Scientist: The target is the bacterial twitching motility protein PilT: MAPPAVIDTNVLIAGLLARDPQSPPVRIVDGMLARNFRYLLSLPLLVEYRSVLLRARIRQLHGLGDAEIDGLLEALVANALLQEPIPTLDEDPPDPGDRHLWLLLGARPGALLVTGDTALLRNPPSFASVVSPATFIGLTSNLTP

The starting minibinder is: KLKNMTKSEFEEWKKAFEQHEKGLKIAKKELKKAIKKGDKKATDNAATIVGWFINILKKLLKQ

A model of the two together, with the target as the first chain:
């Protein structure tokens, strides 16, 4: 069984913008909607998803209306394992804005972060794996022939 | 409705219901905080999220 994943906002965005159905971010978002793997959501992460999808620049790229964004996010919440982040942590990510991701990862041993952010890929926390979308798809494809 | 479930199905339903009920409680708390601060963006966001949890819970009750 694949470990539960935390899907970084940049992966969600890339999955909505990419045109190639075989690109790893598209396959990840499709997998979230199809319940192909376990993923965690916290309230801060969900708030971030919505905030980024509603930015004017991002809206211009995906072309989705507010109702479509909200329907998507409601479906993602329905399929998720909801996890409260731990309240504190002695380790900080390179960007303070990502602290909520470390706090979420810390709440569930064995969870991994899926991100396209090279700073996070190069600077993982001591207690969790950080992998690219392509690496993650490789892990889940090997579990289900 | 709930009477037609296997024991395993009922336990999964109960788990989903309880986690989303907890999520609703947390989202309502954040909505109250945003309203007190007068932060319109945070208020809209929290209110929308409250609505998602309500809809999910309604769907679970109809199963």
């Amino acid at each position: 069984m694949a470990p539960p994943a935390v899907i970084d906002t940049n992966v969600l965005i890339a999955g909505l913008l990419a045109r190639d159905p075989q690109s790893p971010p598209v396959r990840i978002v499709d997998g979230m909607l199809a319940r192909n793997f376990r993923y965690l959501l916290s309230l801060p992460l969900l708030v971030e998803y919505r905030s980024v999808l509603l930015r004017a620049r991002i809206r211009q790229l995906h072309g989705l209306g507010d109702a479509e964004i909200d329907g998507l996010l409601e479906a993602l919440v329905a399929n998720a394992l909801l996890q409260e982040p731990i309240p504190t942590l002695d380790e900080d990510p390179p960007d303070p804005g990502d602290r909520h991701l470390w706090l979420l990862l810390g709440a569930r041993p064995g969870a991994l972060l899926v991100t396209g952010d090279t700073a996070l890929l190069r600077n993982p926390p001591s207690f969790a794996s950080v992998v690219s979308p392509a690496t993650f798809i490789g892990l889940t494809s090997n579990l289900t022939p | 409705k709930l009477k037609n479930m296997t024991k395993s199905e009922f336990e999964e339903w109960k788990k989903a219901f309880e986690q989303h009920e907890k999520g609703l409680k947390i989202a309502k708390k954040e909505l109250k905080k945003a309203i007190k601060k007068g932060d319109k963006k945070a208020t809209d966001n929290a209110a929308t999220i409250v609505g998602w949890f309500i809809n999910i819970l309604k769907k679970l009750l109809k199963q």

Colleague: All structures and outcomes here are computed predictions, and none is confirmed by experiment.

Scientist: What does E30R+I56L do? The binder's Glu30 rests against the target's Leu43, and its Ile56 against Glu74, Val77 and Ala78.

Colleague: It is predicted to weaken binding sharply, so the starting design remains our template. No reliable binding arrangement emerges. The charge reversal or the reshaped hydrophobic side chain could be responsible.

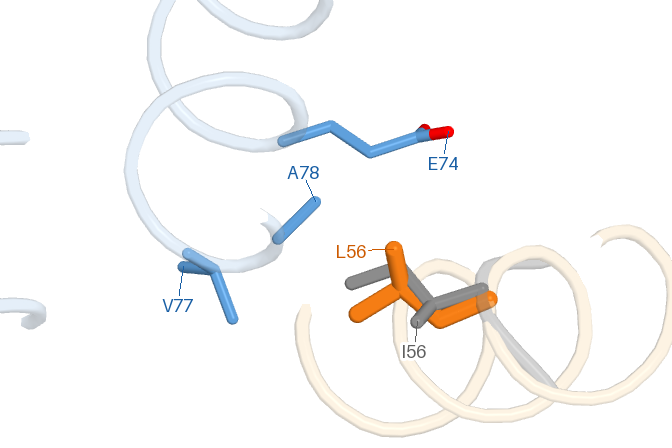
I56L overlaid on the template's pose near Glu74, Val77 and Ala78, with the old side chain gray, the new one orange and target residues blue. In every panel, a dashed line is a polar contact in that particular model; the text goes by what most predictions agree on, which may be fewer bonds.

Scientist: And Q19F? Gln19, in the binder's first helix, hydrogen-bonds to the target's loop backbone at Ala80 and Leu82, and leans on Leu82.

Colleague: Predicted affinity decreases, and we keep the template. The binder's placement becomes uncertain, perhaps because a rigid ring fits poorly against this loop.

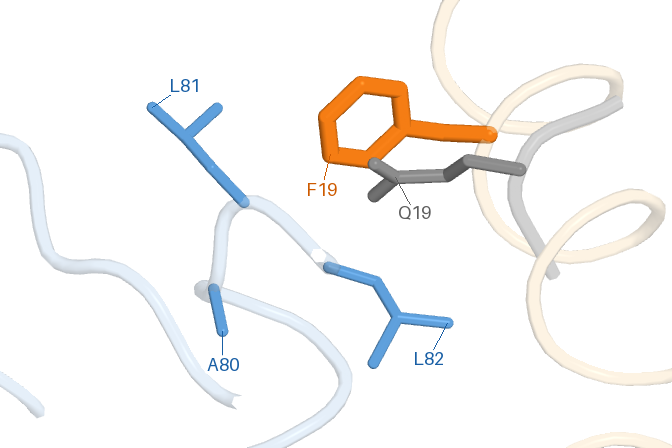
Q19F beside the target's Ala80, Leu81 and Leu82.

Scientist: D44L changes a residue in the binder's second helix that forms a salt bridge with the target's Arg50.

Colleague: Predicted binding is about the same, so the template stands. Leu44 makes no lasting contact, which suggests the salt bridge is dispensable.

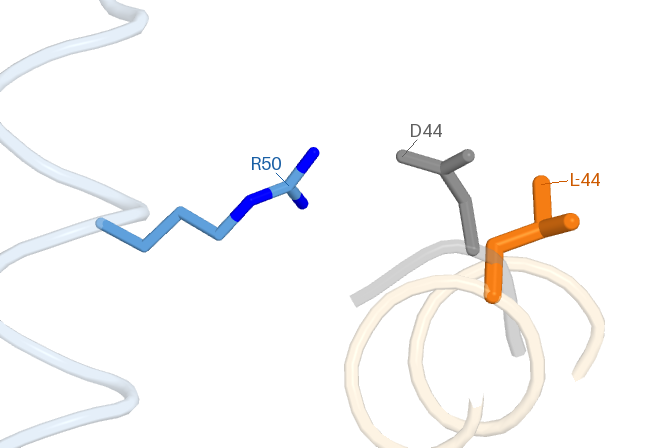
D44L near the target's Arg50.

Scientist: What about D44T+W52E? Besides that bridge, it changes the binder's Trp52, which lies across the target's Leu46, Arg50, Asp70, Leu73, Glu74 and Val77.

Colleague: The modelled interface deteriorates badly, and neither mutation is kept. The binder has no dependable position. Glu52 would put negative charge near the target's Asp70 and Glu74, a plausible cause, though Thr44 may contribute.

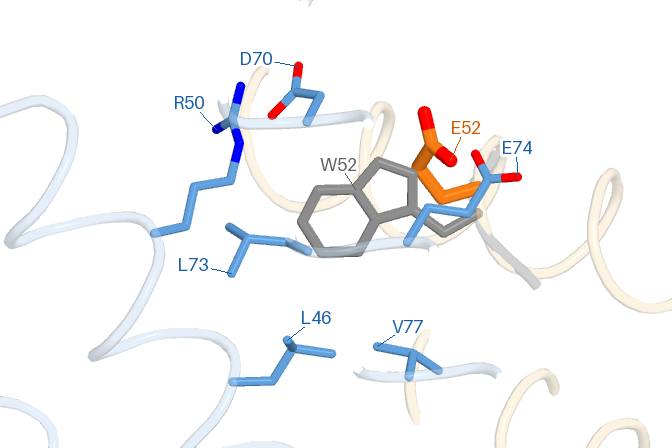
W52E overlaid on the template's pose among the target's Leu46, Arg50, Asp70, Leu73, Glu74 and Val77.

Scientist: Then W52K, with a positive charge replacing the ring on that same patch?

Colleague: That is predicted to impair binding severely, and it is dropped. No convincing complex forms. Despite the acids nearby, the target's leucines and valine probably make this a costly place to bury a charge.

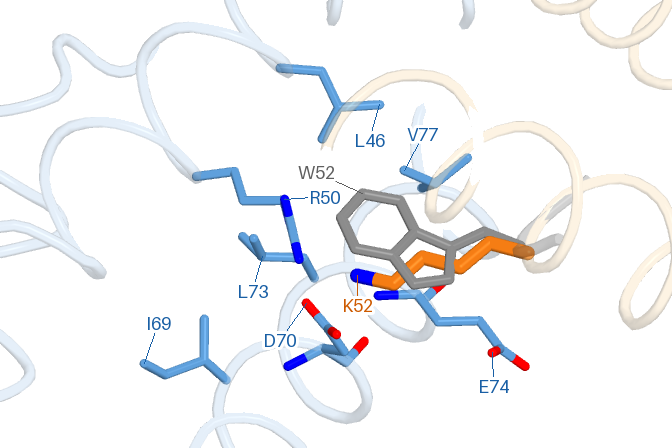
W52K overlaid on the template's pose near the target's Leu46, Arg50, Asp70, Leu73, Glu74 and Val77.

Scientist: How does N55F fare? The binder's Asn55 hydrogen-bonds to the target's Glu74.

Colleague: Predicted affinity decreases steeply, leaving the template as it is. The docking is unreliable. Phenylalanine cannot donate that hydrogen bond and may shield the carboxylate from water.

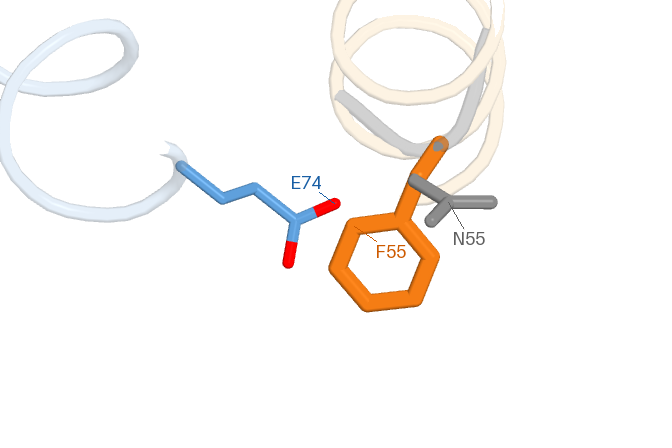
N55F beside the target's Glu74.

Scientist: And W52M, where the binder's tryptophan spans the target from Leu46 to Val77?

Colleague: It is predicted to strengthen binding greatly and becomes the template. Met52 touches a smaller patch: Asp70, Leu73 and Glu74. The target's Leu43 now meets the binder's Phe53 and loses Glu30. A flexible, nonpolar chain may let the helix settle better than the bulky ring does.

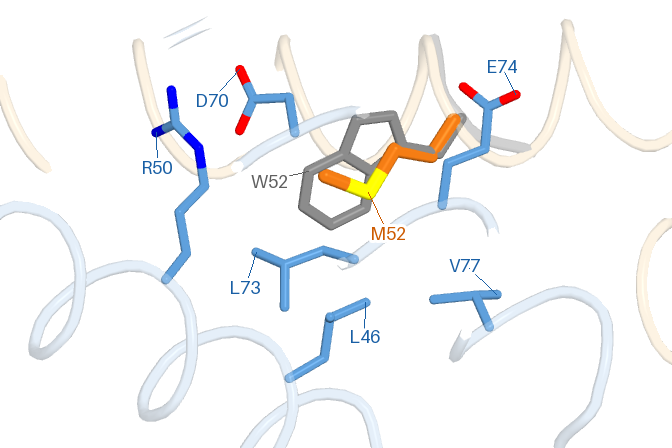
W52M among the target's Leu46, Arg50, Asp70, Leu73, Glu74 and Val77.

Scientist: M52A shortens the side chain that now sits on the target's Asp70, Leu73 and Glu74.

Colleague: The modelled interface deteriorates markedly, so Met52 stays. The binder finds no clear seat. Alanine is presumably too short to cover Leu73.

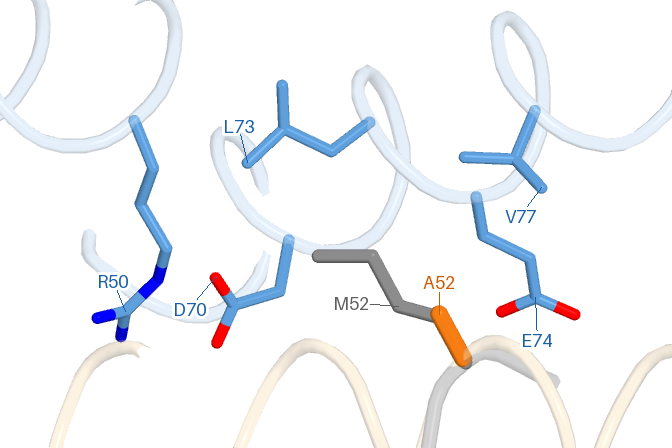
M52A near the target's Arg50, Asp70, Leu73, Glu74 and Val77.

Scientist: What of H20V+I26S? The binder's His20 hydrogen-bonds to the target's Val77 backbone and touches Ala78 and Leu82, while Ile26 contacts Leu43 and Glu84.

Colleague: The pair is predicted to weaken binding substantially and is set aside. Val20 only grazes Leu82. Ser26 hydrogen-bonds to Glu84 and the binder's Phe53 reaches Leu46, but Gln19 loses both backbone hydrogen bonds and Lys22 its salt bridge to Glu84. The smaller side chains seem to loosen the first helix's hold, though their shares are unclear.

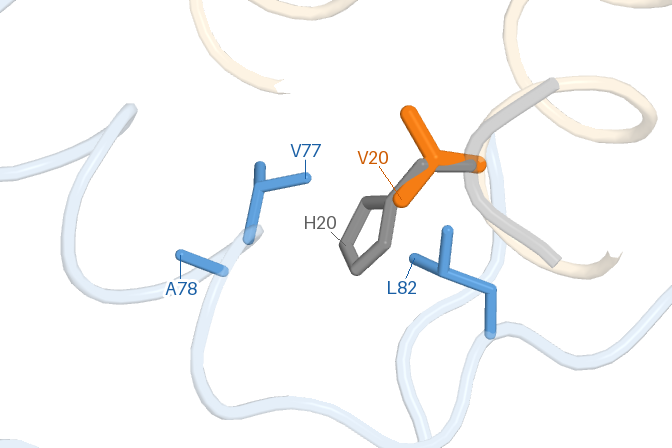
H20V near the target's Val77, Ala78 and Leu82.

Scientist: And K22H+N55H? The binder's Lys22 has that bridge to the target's Glu84, and Asn55 lies against Glu74, hydrogen-bonding to it.

Colleague: Predicted affinity hardly moves, and the template is unchanged. Each histidine touches and hydrogen-bonds to the same glutamate as its predecessor. Unlike phenylalanine, histidine is polar, which may explain why this ring is tolerated at 55.

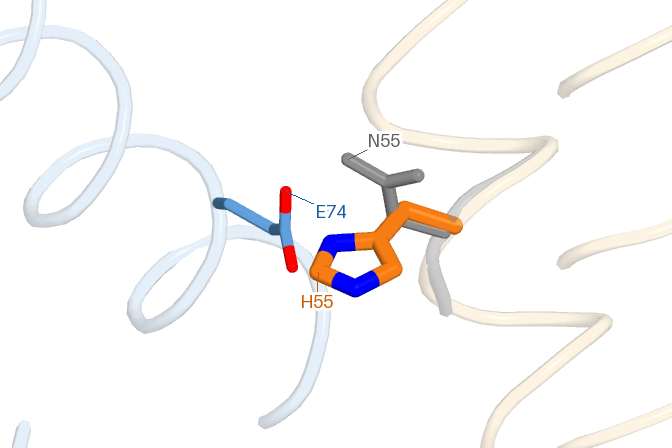
N55H beside the target's Glu74.

Scientist: I49H changes a second-helix residue nestled against the target's Leu46 and Val47.

Colleague: It is predicted to impair binding heavily, so Ile49 is retained. No trustworthy arrangement appears. A flat, polar ring is probably a poor match for these aliphatic neighbors.

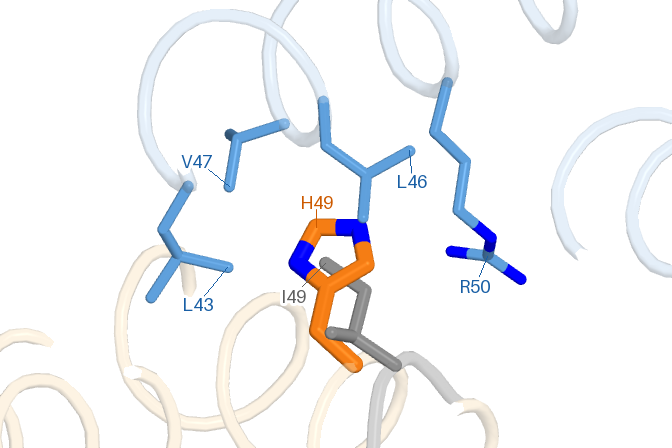
I49H near the target's Leu43, Leu46, Val47 and Arg50.

Scientist: What happens with I26L+F53Q? The binder's Ile26 touches the target's Leu43 and Glu84, and Phe53 touches Leu43, Val77 and Leu82.

Colleague: The modelled interface improves, making this the template. Leu26 keeps Glu84, while Gln53 just brushes Val77 and Leu82. The binder's Glu30 regains Leu43, Asn45 takes over Val47 from Ile49, and His20 trades its hydrogen bond to Val77 for packing. The helices may be settling differently, but the contacts offer no clear explanation.

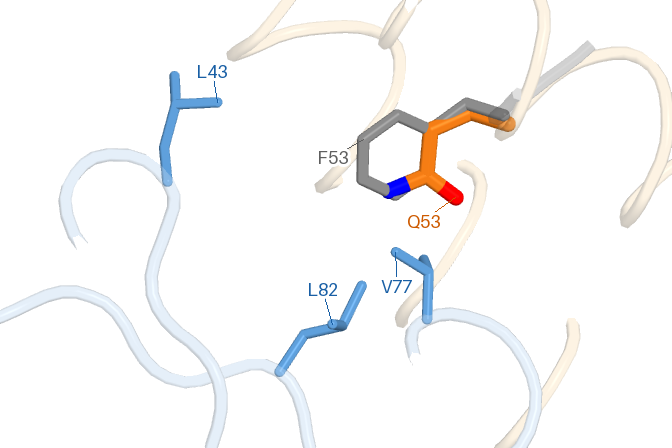
F53Q near the target's Leu43, Val77 and Leu82.

Scientist: And L26I, reverting the binder residue that rests on the target's Glu84?

Colleague: Predicted binding is essentially unchanged, and Leu26 stays. Isoleucine makes the same contact. Since either serves, the previous gain probably comes mainly from F53Q.

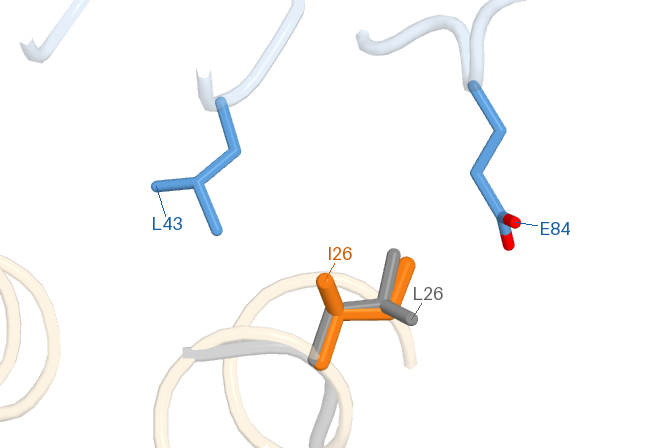
L26I near the target's Leu43 and Glu84.

Scientist: D44W+K59R alters two salt bridges, from the binder's Asp44 to the target's Arg50 and from Lys59 to Glu74.

Colleague: Predicted affinity decreases drastically, and we keep the template. The binder's position is unresolved. Leucine is tolerated at 44 in an earlier template, so losing that bridge seems insufficient as a cause. Tryptophan's bulk or arginine's different shape could be at fault.

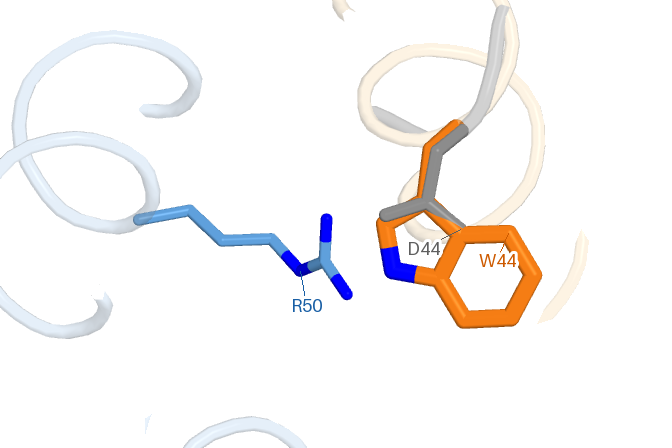
D44W overlaid on the template's pose near the target's Arg50.

Scientist: How about K15A+Q19M? The binder's Lys15 has no stable target contact, and Gln19 hydrogen-bonds to the Ala80 and Leu82 backbone while touching Leu82.

Colleague: This mutant is predicted to strengthen binding, and we carry it forward. Ala15 stays clear of the target. Met19 gives up the hydrogen bonds and lies against Leu81 and Leu82. A flexible hydrophobic chain may follow this loop where phenylalanine cannot, although K15A could share the credit.

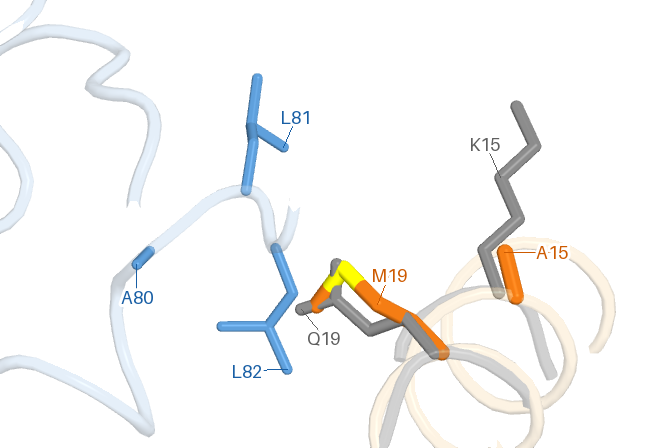
Q19M and K15A, with the target's Ala80, Leu81 and Leu82.

Scientist: And K32A? Lys32, in the binder's first helix, makes no persistent contact with the target.

Colleague: The modelled interface is much the same, so the template holds. Ala32 makes no contact either, as expected for a position away from the interface.

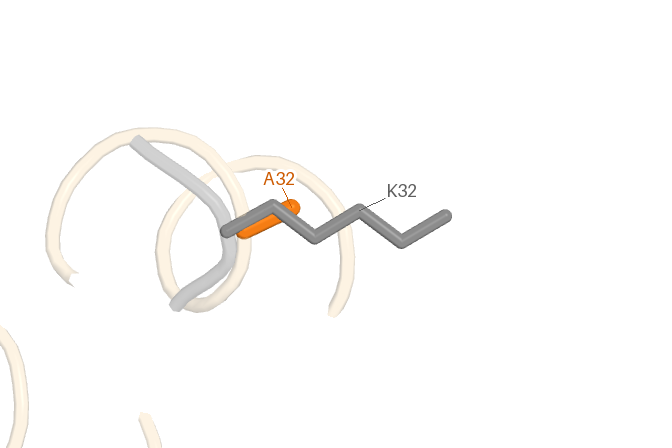
K32A, with no target residue close enough to be drawn.

Scientist: Which design is best overall?

Colleague: The one carrying K15A+Q19M+I26L+W52M+F53Q, which is predicted to bind far better than the start, with a confidently modelled interface. Its sequence is: KLKNMTKSEFEEWKAAFEMHEKGLKLAKKELKKAIKKGDKKATDNAATIVGMQINILKKLLKQ

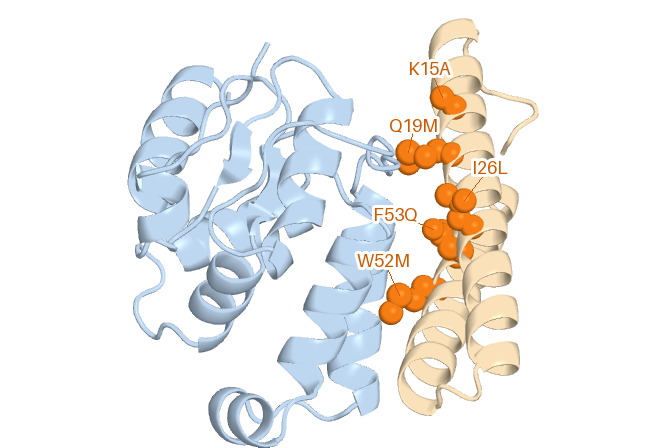
The whole final complex, with the target pale blue, the binder pale orange and side chains that differ from the start as orange spheres.

Scientist: So what does this target want from a binder?

Colleague: The predictions favor nonpolar side chains of moderate size, flanked by polar contacts. On the binder's second helix, that means Met52 against the target's Leu73 and Ile49 against Leu43 and Leu46, with Ile56 retained on Val77 and Ala78. Position 53 appears to do better with glutamine than phenylalanine. The target's Glu74 suits a hydrogen-bond donor at 55, asparagine or histidine, and also pairs with Lys59. Its Arg50 is held by the binder's Asn45, Thr48 and Asp44, though that last bridge looks optional.

On the first helix, the favored design has Met19 on the target's Leu81 and Leu82, and His20 on Val77 and Leu82. Facing Glu84, lysine or histidine serves at 22, and leucine or isoleucine at 26.

The predictions argue against a charge, alanine or tryptophan at 52, phenylalanine at 19 or 55, and histidine at 49. E30R+I56L, H20V+I26S and D44W+K59R are also best avoided, though each is judged only as a pair.